Engineer: This site on Paracoccus SoxS combines a strand whose backbone offers hydrogen bonds with oily and charged side chains. A nanobody has to accommodate all of that chemistry at once.

The target is: MRRRLVLGGMVALAGMRPALAAPRLRLMMVRRPGCVFCAQWDREIGPVYASRPEGRMAPLFMVDVEGPYPDGLALDRRPWLTPSFILLRDGQEVARFEGYPGAAKFFEVLRIMLDEARRSA

The starting nanobody is: DVQLVESGGGLVQPGGSLRLSCAASGFTDSIDFMSWFRQAPGKEREFIGAIEWSGGNTYYAVSEKGRFTISRDNSKNTLYLQMNSLRPEDTAVYYCAANELMLTLKSKPPIEYWGQGTLVTVSS

Computed backbone of the complex, before any changes:
Amino acid sequence: MRRRLVLGGMVALAGMRPALAAPRLRLMMVRRPGCVFCAQWDREIGPVYASRPEGRMAPLFMVDVEGPYPDGLALDRRPWLTPSFILLRDGQEVARFEGYPGAAKFFEVLRIMLDEARRSA
Amino acid sequence: DVQLVESGGGLVQPGGSLRLSCAASGFTDSIDFMSWFRQAPGKEREFIGAIEWSGGNTYYAVSEKGRFTISRDNSKNTLYLQMNSLRPEDTAVYYCAANELMLTLKSKPPIEYWGQGTLVTVSS
Repeated sequence: MRRRLVLGGMVALAGMRPALAAPRLRLMMVRRPGCVFCAQWDREIGPVYASRPEGRMAPLFMVDVEGPYPDGLALDRRPWLTPSFILLRDGQEVARFEGYPGAAKFFEVLRIMLDEARRSA
Repeated sequence: DVQLVESGGGLVQPGGSLRLSCAASGFTDSIDFMSWFRQAPGKEREFIGAIEWSGGNTYYAVSEKGRFTISRDNSKNTLYLQMNSLRPEDTAVYYCAANELMLTLKSKPPIEYWGQGTLVTVSS
């Protein structure tokens, strides 16, 4: 009972999804109002990002280049070009791409960044 | 190997205009961006704008809206900054920079080149 209840009671916790509660990889998109290439990204990538394997590996969040930035980030340098895409592992910068390479190349570049995250782990 | 030399700085009255140039030599096909920065006395270096070297797309800091224009002449490997409606707050040393890669990896940091700077003084 207790051993099975611990597992069985934790099966009732199957809805908690601890693997998703604290993703180790995140993609920070640095943007600003009036950014033409940010708007292009919104049209071409935004609708499909979360459904792609790369997007599921590194959930995206957005930050204005002027801040505020979330606490706990270790960036190699202050971003200044928008859009910029910074791959974070536990808040630490692993890779960044400055600019928007277009819809055809975006996920290819992101895969290269994700490969770097695996190598530096 | 790559050398950047800024010119065109000087003394100008408020409301005036200046055109800065950045001549590049030793330039390689791997340069992806050229940029303008400035540093006022006692302040951190501030981004002004950038241009993709091959594609010509330009990027500007929000604070420079409408007064500054970046352009290039690839036949001369020269970057330009046109500054209009100058104010005393624009007084700074202006720097040109070139970057080889848009993609930075922890295992392969970017290579950046910087010029020596040119002084712009806006004063009546």

How do they meet?

Analyst: All structures and outcomes here are model predictions, untested by experiment. Numbering runs sequentially along each chain, with no antibody scheme. The binder's CDR3 loop pairs with the target strand from Val94 to Glu98 and reaches the helix bearing Ile112, Met113 and Glu116. CDR2 rests on target Phe37, and the framework covers target Trp80.

Engineer: What happens with binder replacements Thr58Gln in CDR2 and Leu105Phe and Lys106Glu in CDR3?

Analyst: The design ranks lower than the start. Lys106 has a salt bridge to target Asp76 and hydrogen bonds to the strand; glutamate loses these and brings like charges together. Phe105 trades target Ile112 for Ala95, while position 58 still only grazes the target. The charge reversal is a plausible cause, though it is not isolated.

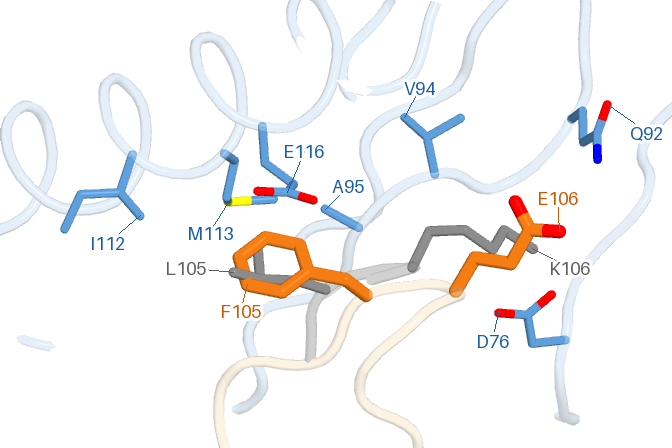
Leu105Phe and Lys106Glu, old side chains gray and new orange, with target Asp76, Val94, Ala95 and Glu116 in blue. Only one of the repeated predictions is pictured each time, with dashes for its possible hydrogen bonds; the text goes by what most predictions agree on, which may be fewer bonds.

Engineer: From the start again, what about Ser35Ile in CDR1, with Met102Asn and Leu103Asp in CDR3?

Analyst: It ranks far lower, with no reliable pose. In the start, Met102 and Leu103 both lie against target Phe97, and Leu103 also meets target Met113, whereas Ser35 has no steady contact. An amide and a carboxylate probably suit that oily patch poorly, since both are costly to take out of water.

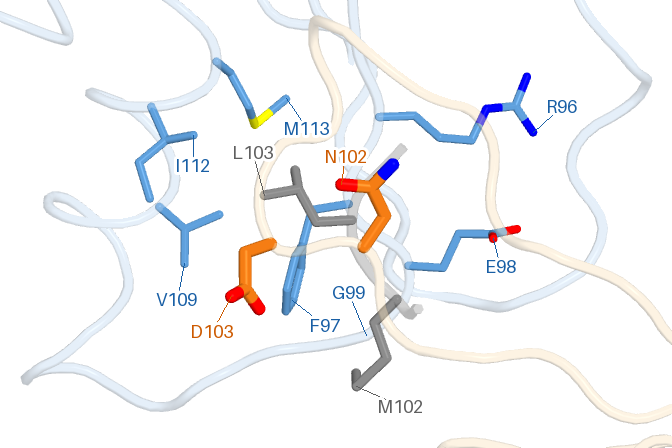
Met102Asn and Leu103Asp overlaid on the earlier pose, near target Phe97 and Met113.

Engineer: And Phe33Gln in CDR1, with Leu105Glu and Lys106Arg?

Analyst: This falls far lower than the start, and its placement is uncertain. Originally Phe33 touches target Leu81, and Leu105 rests against target Ile112 and Glu116. Glutamate at 105 would put one acid beside another, which may outweigh keeping a positive charge at 106.

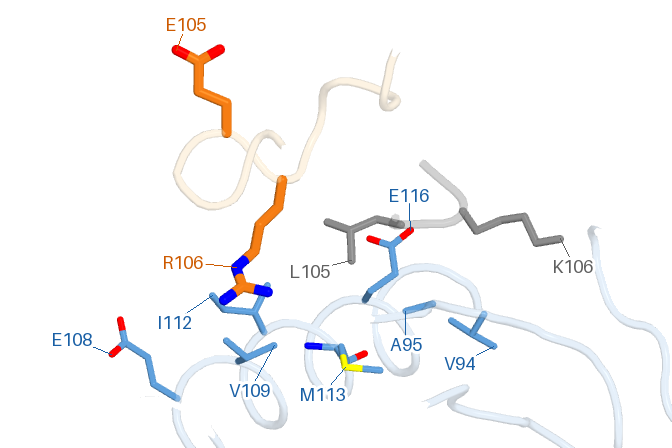
Leu105Glu and Lys106Arg on the earlier pose, with target Val94, Ile112 and Glu116.

Engineer: How does Asn57Leu in CDR2 fare with Leu103Glu and Lys106Asn?

Analyst: Far lower than the start. With no dependable complex, only the old contacts offer clues. Glu103 would bring charge to target Phe97 and Met113, and neutral Asn106 cannot form a salt bridge with target Asp76. Asn57 lies on target Phe37, so its replacement may contribute too.

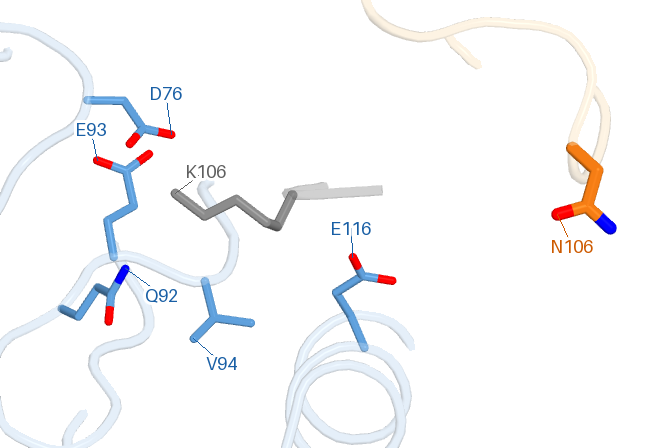
Lys106Asn on the earlier pose, beside target Asp76, Glu93 and Val94.

Engineer: What about Tyr59Ile in CDR2, plus Leu103Val and Ser107Gln in CDR3?

Analyst: The design ranks far lower than the start and has no convincing pose. Tyr59 spans target Phe37 and Leu81, and Ser107 hydrogen-bonds to target Glu116. Isoleucine and valine are hydrophobic but smaller than the residues they replace, so they may fall short, while glutamine may be too long to reproduce serine's bonding.

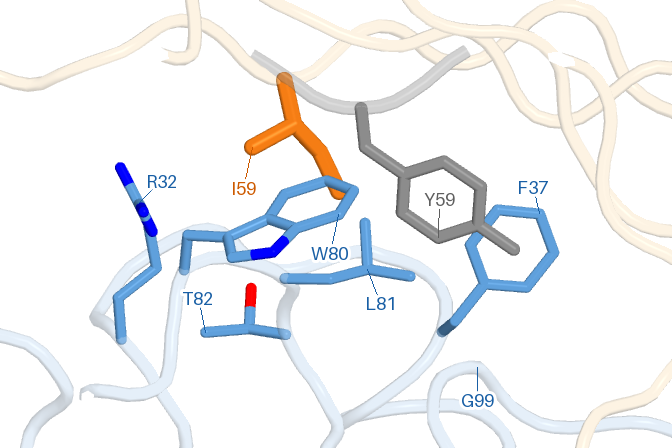
Tyr59Ile with target Phe37, Trp80 and Leu81.

Engineer: Suppose consecutive CDR3 residues change: Leu105Ser, Lys106Thr and Ser107Asn.

Analyst: That ranks far lower, leaving the start as the running best. The original stretch links the target strand at Val94 to the helix at Ile112 and Glu116. The new contacts are uncertain, but small polar residues would presumably give up both leucine's oily surface and lysine's reach and charge.

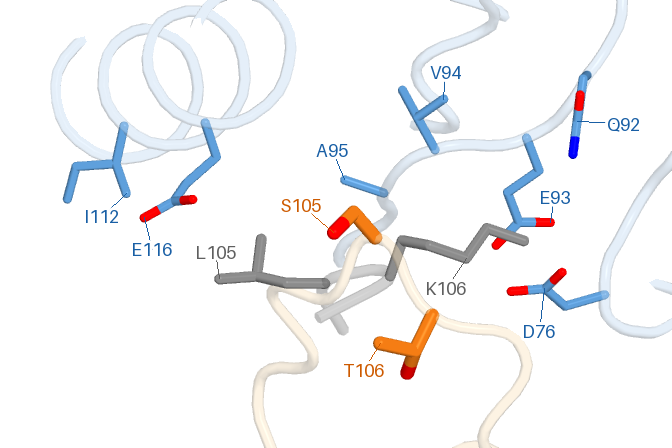
Leu105Ser and Lys106Thr near target Asp76, Val94, Ile112 and Glu116.

Engineer: What do Met102Trp and Glu112Ile, both in CDR3, do?

Analyst: They rank higher, and both carry forward in the running best. Met102 lies on target Phe97; tryptophan instead contacts target Trp80 and Glu98, keeping the backbone bond to Glu98 and adding a hydrogen bond to it. Binder position 112 goes from brushing target Arg77 to no steady contact. Elsewhere, binder Tyr59 gains a hydrogen bond to the backbone of target Tyr100, while binder Glu44 loses its salt bridge to target Arg78. The broad indole ring may explain the gain, but the replacements are not separated.

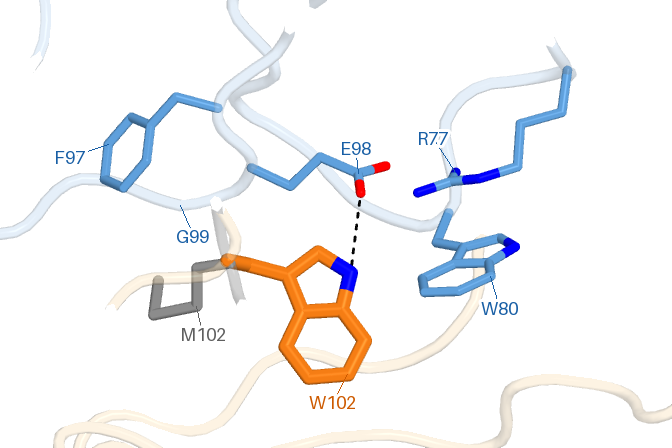
Met102Trp among target Trp80, Phe97 and Glu98.

Engineer: On that background, what about Phe33Met alone?

Analyst: It ranks higher and becomes the running best. By now this CDR1 phenylalanine only skims target Glu98, and the more flexible methionine has no lasting target contact. The gain belongs to this replacement, but the contacts do not explain it.

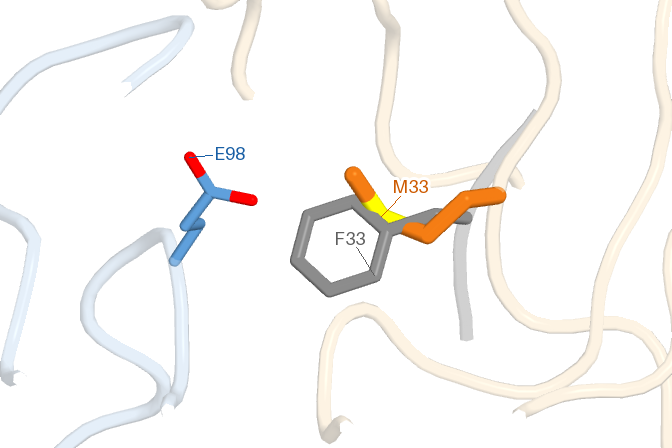
Phe33Met beside target Glu98.

Engineer: How about Thr104Leu, Ser107Arg and Ile111Pro in CDR3?

Analyst: The result is far lower than the running best, with no trustworthy pose. Thr104 pairs backbone to backbone with target Arg96, and threonine's branched side chain favors strand geometry. Leucine there, or a rigid proline at the noncontacting position 111, might reshape the loop. Arginine complements target Glu116 in charge but may not fit where serine does.

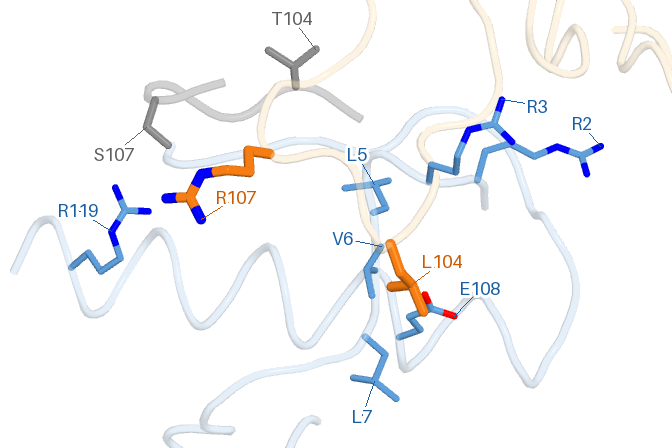
Thr104Leu and Ser107Arg on the earlier pose, with target Arg3, Leu5, Glu108 and Arg119.

Engineer: And Thr58Ile, Thr104Ala and Lys106Tyr?

Analyst: This design also ranks far lower, and its position is unresolved. Lys106 pairs with target Asp76 and lies along target Val94; tyrosine cannot supply that charge. Alanine retains the backbone atoms that bond to target Arg96 but may hold a strand less well. Thr58 makes only a glancing contact.

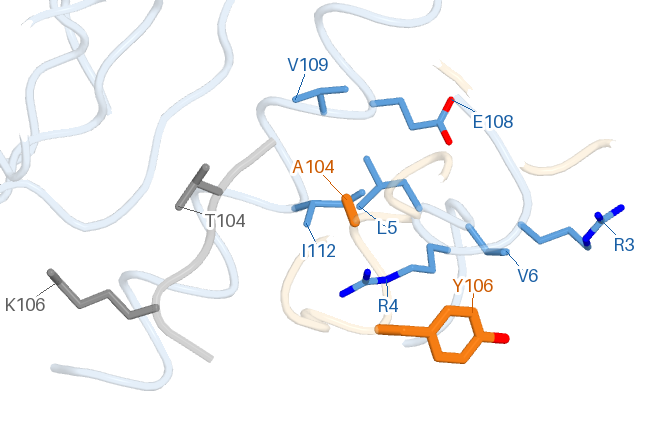
Thr104Ala and Lys106Tyr on the earlier pose, near target Arg3, Val6, Glu108 and Ile112.

Engineer: What follows from Ser30Phe in CDR1, with Tyr59Thr and Trp102Ser?

Analyst: A far lower rank than the running best, without a clear pose. Tyr59 covers target Phe37, Leu81 and Gly99, while Trp102 covers target Trp80 and Glu98. Small hydroxyl side chains likely leave much of that surface bare. Ser30 has no regular contact to lose.

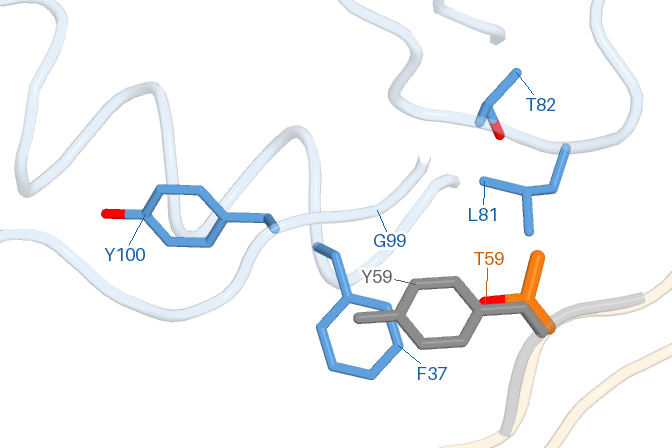
Tyr59Thr on the earlier pose, with target Phe37, Leu81, Gly99 and Tyr100.

Engineer: What about Leu105Asn and Lys108Asp in CDR3?

Analyst: They rank far lower, and no reliable arrangement emerges. Leu105 sits against target Ile112, Met113 and Glu116, a partly oily helix face that an amide probably matches poorly. Lys108 has no steady partner, though reversing its charge could still affect the loop.

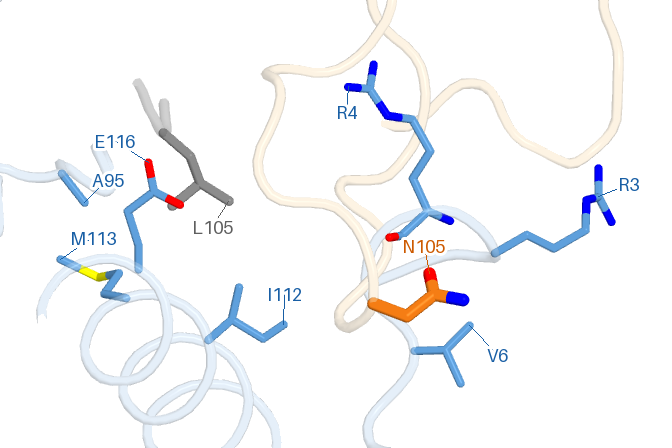
Leu105Asn on the earlier pose, beside target Ile112, Met113 and Glu116.

Engineer: How do Gly55Ser and Thr58Ala in CDR2 fare with Leu101Thr in CDR3?

Analyst: This design ranks far higher, and all three replacements join the running best. Positions 55 and 101 have no steady target contact before or after, and 58 still just brushes target Phe37. Binder Trp102 shifts from target Trp80 to Phe97 and loses its backbone bond to Glu98, while binder Leu103 loses target Val109. Those changes do not account for so large a gain. An effect on loop shape is possible, but no single replacement can be credited.

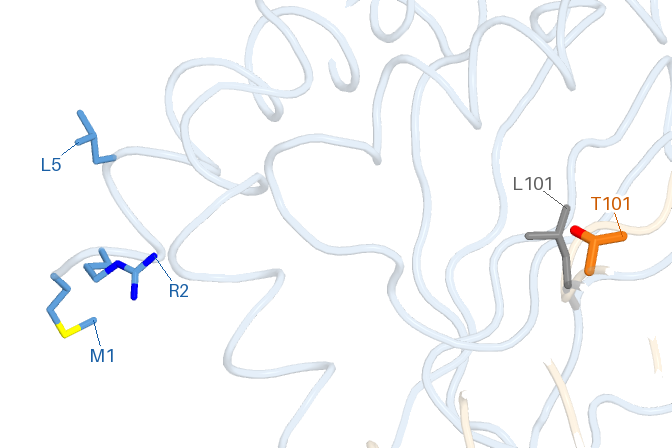
Leu101Thr with target Met1, Arg2 and Leu5.

Engineer: From there, what about Asn57Trp, Leu103Asp and Ser107Lys?

Analyst: It ranks far lower and lacks a credible pose. Leu103 nestles among target Phe97, Ile112 and Met113, where burying aspartate should be costly. The larger residues at 57 and 107 may also disturb the contacts with target Phe37 and Glu116.

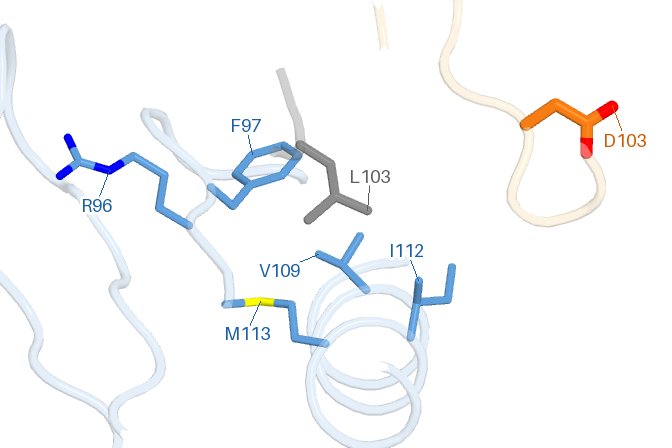
Leu103Asp on the earlier pose, facing target Phe97, Ile112 and Met113.

Engineer: And Asn57Ile alone?

Analyst: That ranks far lower than the running best, so asparagine stays. Both side chains rest on target Phe37, so the contacts leave the drop unexplained. Perhaps asparagine supports a CDR2 turn that branched isoleucine accommodates poorly.

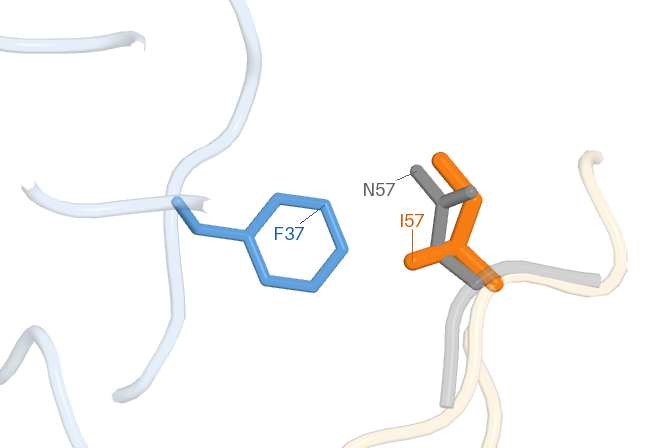
Asn57Ile against target Phe37.

Engineer: Which design is best overall?

Analyst: The one carrying Phe33Met, Gly55Ser, Thr58Ala, Leu101Thr, Met102Trp and Glu112Ile. It ranks far higher than the start, with a confidently predicted interface.

Its sequence is: DVQLVESGGGLVQPGGSLRLSCAASGFTDSIDMMSWFRQAPGKEREFIGAIEWSSGNAYYAVSEKGRFTISRDNSKNTLYLQMNSLRPEDTAVYYCAANETWLTLKSKPPIIYWGQGTLVTVSS

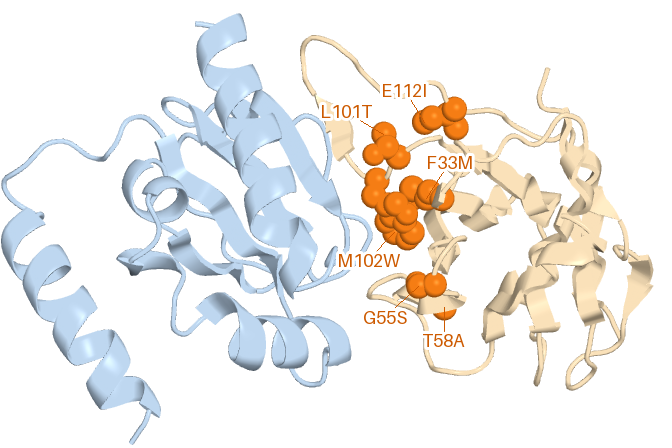
The final complex, target pale blue and binder pale orange, with side chains that differ from the start as orange spheres.

Engineer: What does this target want from a binder?

Analyst: The predictions favor a CDR3 that pairs with the target strand while covering the neighboring helix. Binder Thr104 and Lys106 supply backbone bonds to target Arg96 and Val94. Aromatic Trp102 and aliphatic Leu103 and Leu105 cover target Phe97, Ile112 and Met113, and small, polar Ser107 bonds to target Glu116. Outside that loop, binder Asn57 and Tyr59 meet target Phe37, while framework Phe37 and Phe47 cover target Trp80.

Designs with acids at binder positions 103, 105 or 106, small polar residues at 102 or 105, or no ring at 59 rank lower, though those replacements always come with others. Isoleucine at 57 is disfavored on its own. The predictions favor preserving the hydrophobic contacts and backbone pairing, and seeking gains at 102 and at loop positions with little direct target contact.